# Fitting a nanobody to a HIRAN domain-containing protein

The surface this nanobody covers on its target, a HIRAN domain-containing protein from Lentimicrobium saccharophilum, spans an N-terminal helix, the loop after it, a strand and a second helix. Every structure and effect described here is computed rather than measured, based on how a model rates the predicted interface.

Target sequence: MNRLEFLKQILAGFGGFWLAGKRAEAKPAEKPEPVSLGIMPVAGYRYYDGKKIENRIKPGDKARLKREPENKYDRDAIAVYIMGHKIGYIPRRHNPVIALMMDQQANVNATIAYVNKEEEEEGRVWVEVSV

Starting nanobody: QVQLVESGGGLVQAGDSLRLSCAASGRTSSILIMGWFRQAPGKERERVASILWSVGITDYADSVKGRFTISRDNAKRTLYLQMNTLKPEDTAVYYCAALTSGRRGYWGQGTQVTVSS

The predicted pose of the binder on its target:
């Protein structure tokens, strides 16, 4: 079994991943409820534009995840955006499996879990990632 | 840098149960996903079941759903496959597999399961 086939098979079933590798086995009507990969803080929040829009960020808001495979500090880097503003990154301790799933074209979703306005550093904004 | 050792295979009769184990050693903190694959004679290796290691979420091939259960003991770094209601078509070499951070795959050497009618 080659590396690509192994990746496709071991990831199969997670986040509708049976479509990975362009196997158009069309069963979209059987998509289950999203499975949570966890609730995690947005890393580096204070260094990006999140504070400019923080009063508009609410639990349940959809966040956009963007892969940065060219990031020289972390090949698994995943930037987090909301309302078109970059607000930080998925933490390195959480991002290896999420980045792999995104690079294999799985449906990966992120929503705001809560905002802790008393926190000045890491832990200010939390997202739930699901597949 | 991860070593996987399967055990628990054997010869059983149809309808019997069997439990496979896979002990992981080495840099096991890098494991993201583990799974069981099998290869029957003259066939290609296929996934049986998989588990996202940190969160414990599982998925199964249709042919074993409801009969097989994958589980893990995180403290022992051990993966299990409980195989119930075995059928002759389950006869294969069963392999433990792991996918690690850095996206490297590791395989055990396999354990034979033979189900006679």
């Amino acid at each position: 079994m080659n590396r690509l086939e192994f990746l496709k098979q071991i990831l199969a079933g997670f986040g509708g991943f049976w479509l990975a590798g362009k196997r158009a086995e069309a069963k979209p009507a059987e998509k289950p409820e999203p499975v949570s990969l966890g609730i995690m803080p947005v890393a580096g929040y204070r260094y990006y534009d999140g504070k400019k829009i923080e009063n508009r960020i609410k639990p349940g808001d959809k966040a956009r995840l963007k892969r940065e495979p060219e990031n020289k500090y972390d090949r698994d880097a995943i930037a987090v955006y909301i309302m078109g503003h970059k607000i930080g990154y998925i933490p390195r301790r959480h991002n290896p499996v999420i980045a792999l799933m995104m690079d294999q074209q799985a449906n990966v979703n992120a929503t705001i879990a809560y905002v802790n306005k008393e926190e000045e550093e890491e832990g200010r904004v939390w997202v739930e990632v699901s597949v | 840098q991860v070593q996987l050792v399967e055990s628990g295979g054997g010869l059983v009769q149809a309808g019997d149960s069997l439990r496979l184990s896979c002990a992981a050693s080495g840099r096991t903190s890098s494991i993201l996903i583990m799974g069981w694959f099998r290869q029957a004679p003259g066939k290609e290796r296929e996934r049986v079941a998989s588990i996202l290691w940190s969160v414990g979420i599982t998925d199964y091939a249709d042919s074993v759903k409801g009969r097989f259960t994958i589980s893990r003991d995180n403290a022992k770094r051990t993966l299990y496959l409980q195989m119930n209601t075995l059928k002759p078509e389950d006869t294969a070499v069963y392999y433990c597999a792991a996918l690690t951070s850095g996206r490297r795959g590791y395989w055990g050497q396999g354990t034979q399961v033979t189900v006679s009618s």

Residues are numbered sequentially along each chain, not by an antibody scheme. Each candidate is made from the parent sequence, the best design at that point.

## Along the N-terminal helix and its loop

Does the S50F candidate retain, exceed or fall short of the parent sequence's predicted binding?

Result: It falls far short. In CDR2, the binder's Ser50 rests against target Phe14, whereas with phenylalanine here no reliable complex is predicted. A large ring probably has no room, although there are no new contacts to confirm this.

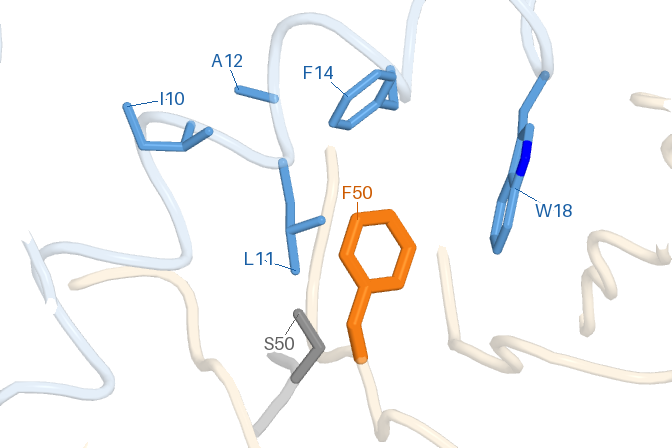
S50F near target Ile10, Leu11 and Phe14, with the old side chain gray, the new one orange and target residues blue. Throughout, dashed lines are the polar contacts of just the one model drawn; the text follows the consensus of the predictions, so the two can differ.

Might the G105L candidate be expected to bind the target more poorly?

Result: No; predicted binding is similar. Gly105 in CDR3 only grazes target Phe6, while leucine settles against the ring. Binder Ile33 and Leu99 lose contact with target Leu11 and Ile10, respectively, as other contacts form, so gains and losses may cancel. The edit is dropped.

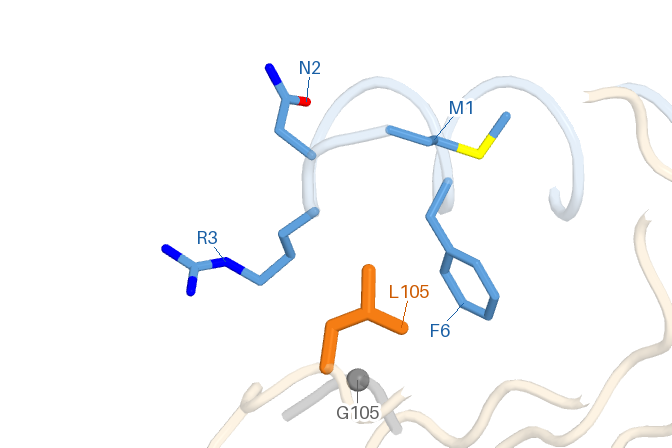
G105L beside target Met1, Arg3 and Phe6.

What does L99I do to predicted affinity for the target?

Result: It raises it, and the edit is carried forward. This CDR3 side chain keeps target Phe6, Leu7 and Ile10 but lets go of Leu100. Elsewhere, binder Ser50 gains a hydrogen bond to the backbone of target Ile10, and binder Ile33 reaches target Val97. Isoleucine branches closer to the backbone than leucine, which may seat the nanobody better on this hydrophobic helix face.

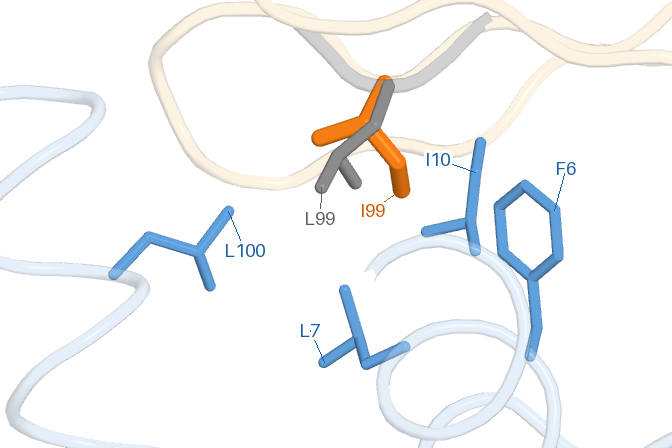
L99I among target Phe6, Leu7, Ile10 and Leu100.

## Between the loop and the strand

Where does the I57V+D59V candidate land relative to the parent sequence?

Result: Above it in predicted binding, so both edits are kept. These CDR2 positions retain their target partners: Phe14 and Val35 for position 57, Gly13 and Phe14 for position 59. Binder Arg47 adds a hydrogen bond to the backbone of target Ala12, and binder Val55 meets target Leu37. Removing a charge beside a nonpolar ring may help, but neither edit is tested alone.

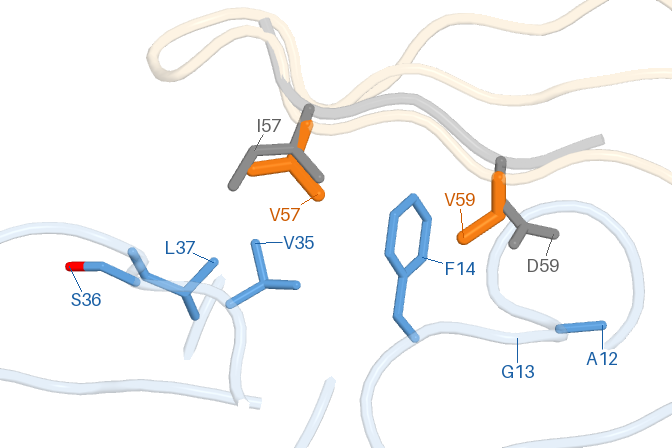
I57V+D59V with target Gly13, Phe14, Val35 and Leu37.

What verdict would you give S50Y for binding the target?

Result: Unfavourable; predicted binding drops sharply. Binder Ser50 now touches target Ile10 and Phe14 and hydrogen-bonds to the Ile10 backbone. With tyrosine, the nanobody cannot be placed with confidence. Tyrosine also has a hydroxyl, but carries it on a ring that is presumably too bulky here. Serine stays.

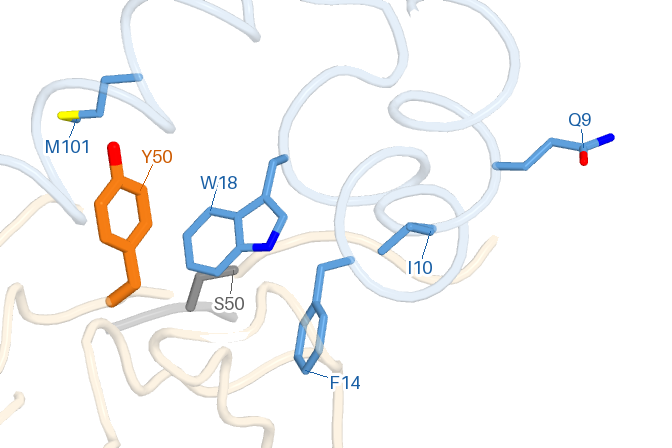
S50Y near target Ile10, Phe14, Trp18 and Met101.

Might the V55F candidate be expected to bind more weakly?

Result: No; it is predicted to bind better and becomes the parent sequence. Val55 in CDR2 touches only target Leu37, while phenylalanine also reaches Met40, His94, Val97 and Ile98. Binder Val57 gains contact with target Leu37 too. The ring appears to fill a largely hydrophobic patch between the strand and second helix that valine is too short to span.

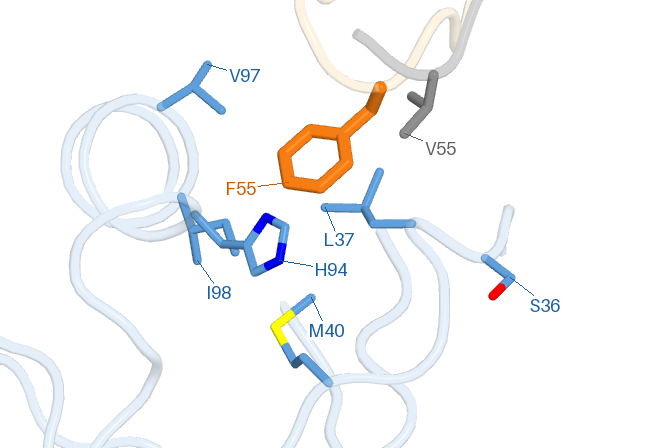
V55F with target Leu37, Met40, His94, Val97 and Ile98.

## Around target Phe6, Ile10 and Phe14

What does I99E do to modelled affinity?

Result: It lowers it greatly, and the edit is discarded. Binder Ile99 lies against target Phe6, Leu7 and Ile10, while the glutamate candidate yields no dependable binding arrangement. The likely cost is burying a carboxylate among side chains that cannot replace the water around it.

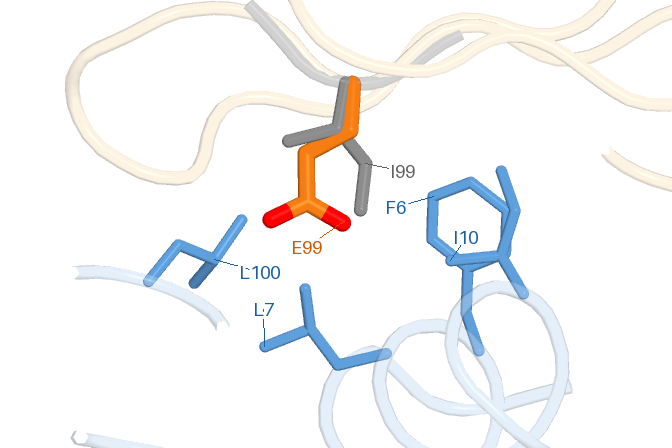
I99E laid onto the earlier design's pose, beside target Phe6, Leu7 and Ile10.

Where does S50N+G105D stand against the parent sequence?

Result: Far below it in predicted binding, so neither edit is kept. Binder Asn50 still touches target Ile10 but loses serine's backbone hydrogen bond and its contact with target Phe14. Binder Asp105 lies against target Phe6, which glycine only skims, and forms a salt bridge with target Arg3. This pair alone cannot assign blame, but it shows that a new salt bridge does not guarantee a better design.

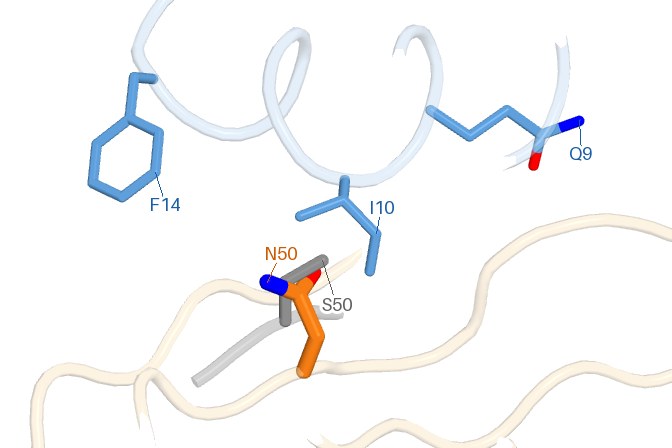
S50N beside target Gln9, Ile10 and Phe14.

What verdict does V59T+A98G earn for binding?

Result: Neutral; predicted binding is flat. Binder Thr59 keeps valine's contacts with target Gly13 and Phe14 and hydrogen-bonds to the Ala12 backbone, while binder Arg47 loses its own bond there. One bond may simply replace the other. Position 98 in CDR3 hardly meets the target as either alanine or glycine. The parent sequence stands.

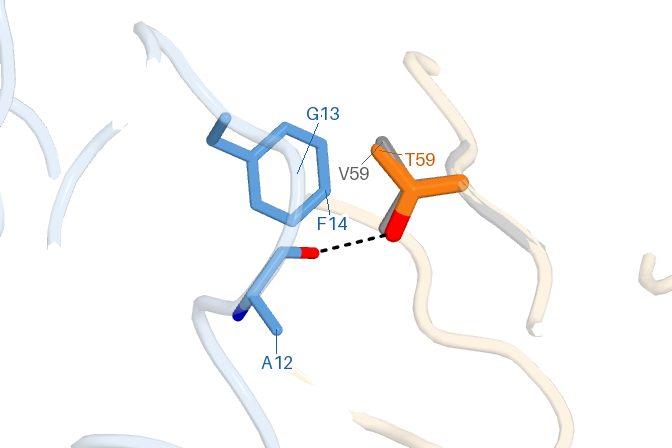
V59T beside target Ala12, Gly13 and Phe14.

## Across the two helices

Does the L32I candidate match, exceed or fall short of the parent sequence's modelled binding?

Result: It roughly matches it and is not adopted. Either side chain at this CDR1 position covers target Pro96 and Val97, suggesting that the spot accepts both hydrophobic shapes. Binder Ser101 gains target Pro96, while binder Ile33 loses target Leu11 and Val97.

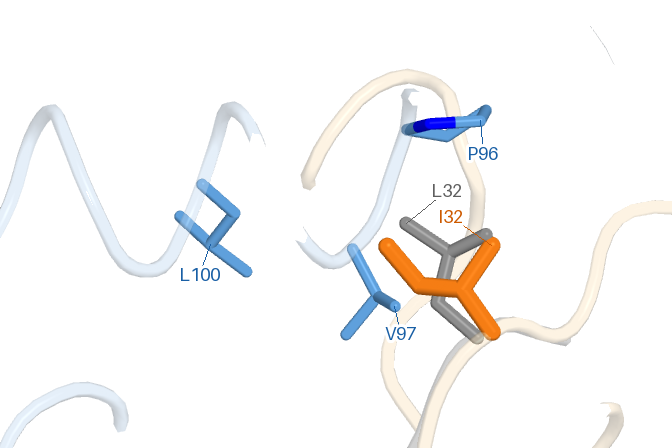
L32I with target Pro96, Val97 and Leu100.

Might S50N alone be expected to weaken binding?

Result: Yes, much poorer binding is expected, and serine is retained. Binder Asn50 only brushes target Ile10 and Phe14 and lacks serine's hydrogen bond. Framework Arg47 also loses a backbone hydrogen bond to target Gln9. Even a modestly larger polar side chain seems not to fit, and this edit could by itself account for the outcome of S50N+G105D.

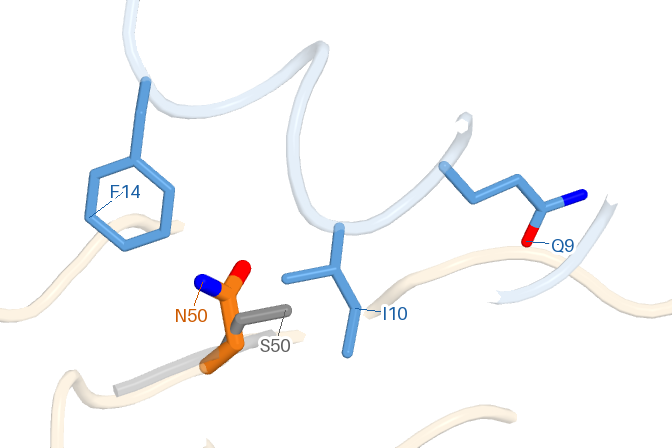
S50N with target Gln9, Ile10 and Phe14.

What does S50K+L52F do to predicted affinity?

Result: It lowers it steeply, and both edits are dropped. Binder Lys50 hydrogen-bonds to the backbone of target Ile10, Leu11 and Ala12 but loses serine's close packing. In CDR2, Phe52 keeps target Met101 and trades Phe14 for Leu37, Val97 and Val131. Framework Phe37 loses target Met1 and Phe6. The added bulk may shift the N-terminal helix away from the framework, though the edits cannot be judged separately.

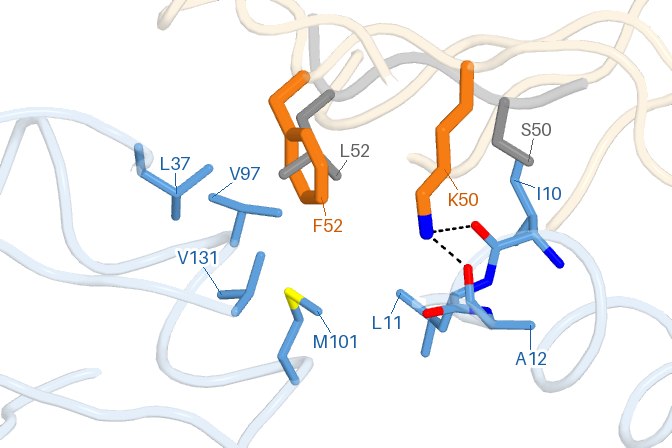
S50K+L52F with target Ile10, Leu11, Ala12, Leu37, Val97 and Met101.

## The CDR3 flank and the CDR2 tip

Where does the R103N candidate land relative to the parent sequence?

Result: On par in predicted binding, so arginine stays. Arg103 in CDR3 forms salt bridges with target Asp76 and Asp103 but also sits near the positive target Arg67. Asparagine gives up both attraction and repulsion, keeps the contact with target Leu100 and the backbone hydrogen bond to target Arg3, and adds another bond to Arg3. These changes may balance.

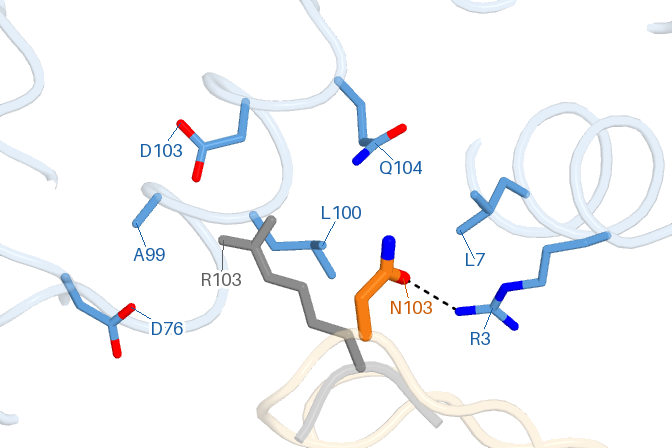
R103N among target Arg3, Asp76, Leu100 and Asp103.

What verdict would you give F55G+G102R?

Result: Unfavourable; predicted binding falls a long way, and the pair is rejected. Binder Gly55 makes no lasting contact with the patch that Phe55 covers, including target Leu37, Met40 and Ile98. In CDR3, Gly102 has no stable partner, and arginine there brings a positive charge near target Arg75. Lost packing and repulsion may both contribute.

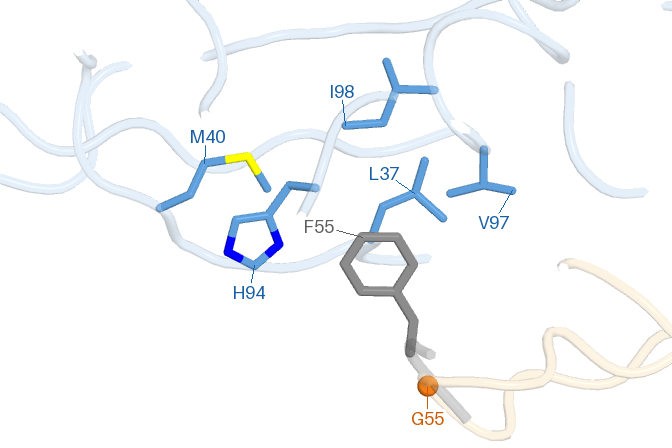
F55G with target Leu37, Met40, His94, Val97 and Ile98.

Does the G105S candidate retain, exceed or fall short of the parent sequence's predicted binding?

Result: It retains it, and the parent sequence is unchanged. Binder Ser105 touches target Phe6 more fully than glycine does. As with leucine, extra contact here seems to add little.

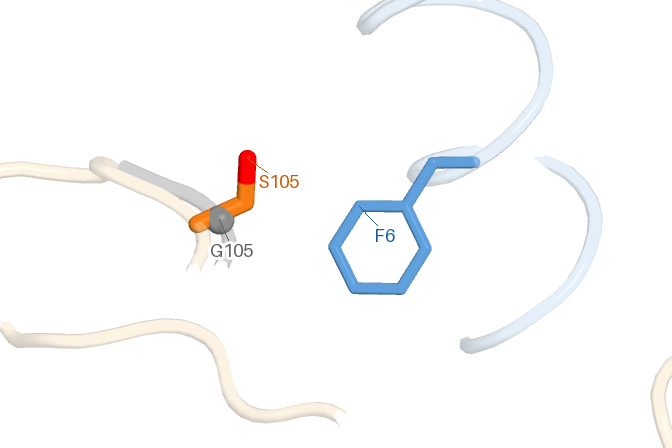
G105S beside target Phe6.

## The whole interface

The best design is I57V+D59V+V55F+L99I. It is predicted to bind far better than the starting nanobody, and its interface is modelled with confidence.

Final sequence: QVQLVESGGGLVQAGDSLRLSCAASGRTSSILIMGWFRQAPGKERERVASILWSFGVTVYADSVKGRFTISRDNAKRTLYLQMNTLKPEDTAVYYCAAITSGRRGYWGQGTQVTVSS

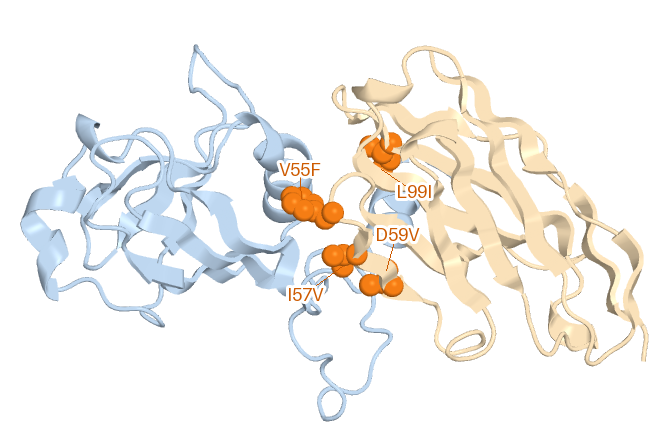
The final complex, with the target pale blue, the binder pale orange and side chains that differ from the start as orange spheres.

The predictions favor a binder that covers this target's hydrophobic surface with closely fitting side chains. Binder Ile99, with Ile33 and framework Phe37 and Trp107, holds the N-terminal helix, while binder Arg47 supplies hydrogen bonds to the target backbone. An aromatic ring at binder position 55 spans the strand and second helix. Valines at 57 and 59, favored as a pair, join binder Leu52 around target Phe14. Binder position 50 calls for a small serine, whose hydroxyl can reach the backbone of target Ile10.

Binder positions 32, 103 and 105 tolerate the single edits tried, with no predicted gain. The predictions argue against enlarging Ser50 or putting a negative charge at position 99 and, less certainly because the edits come together, against removing the ring at 55 or placing a positive charge near target Arg75.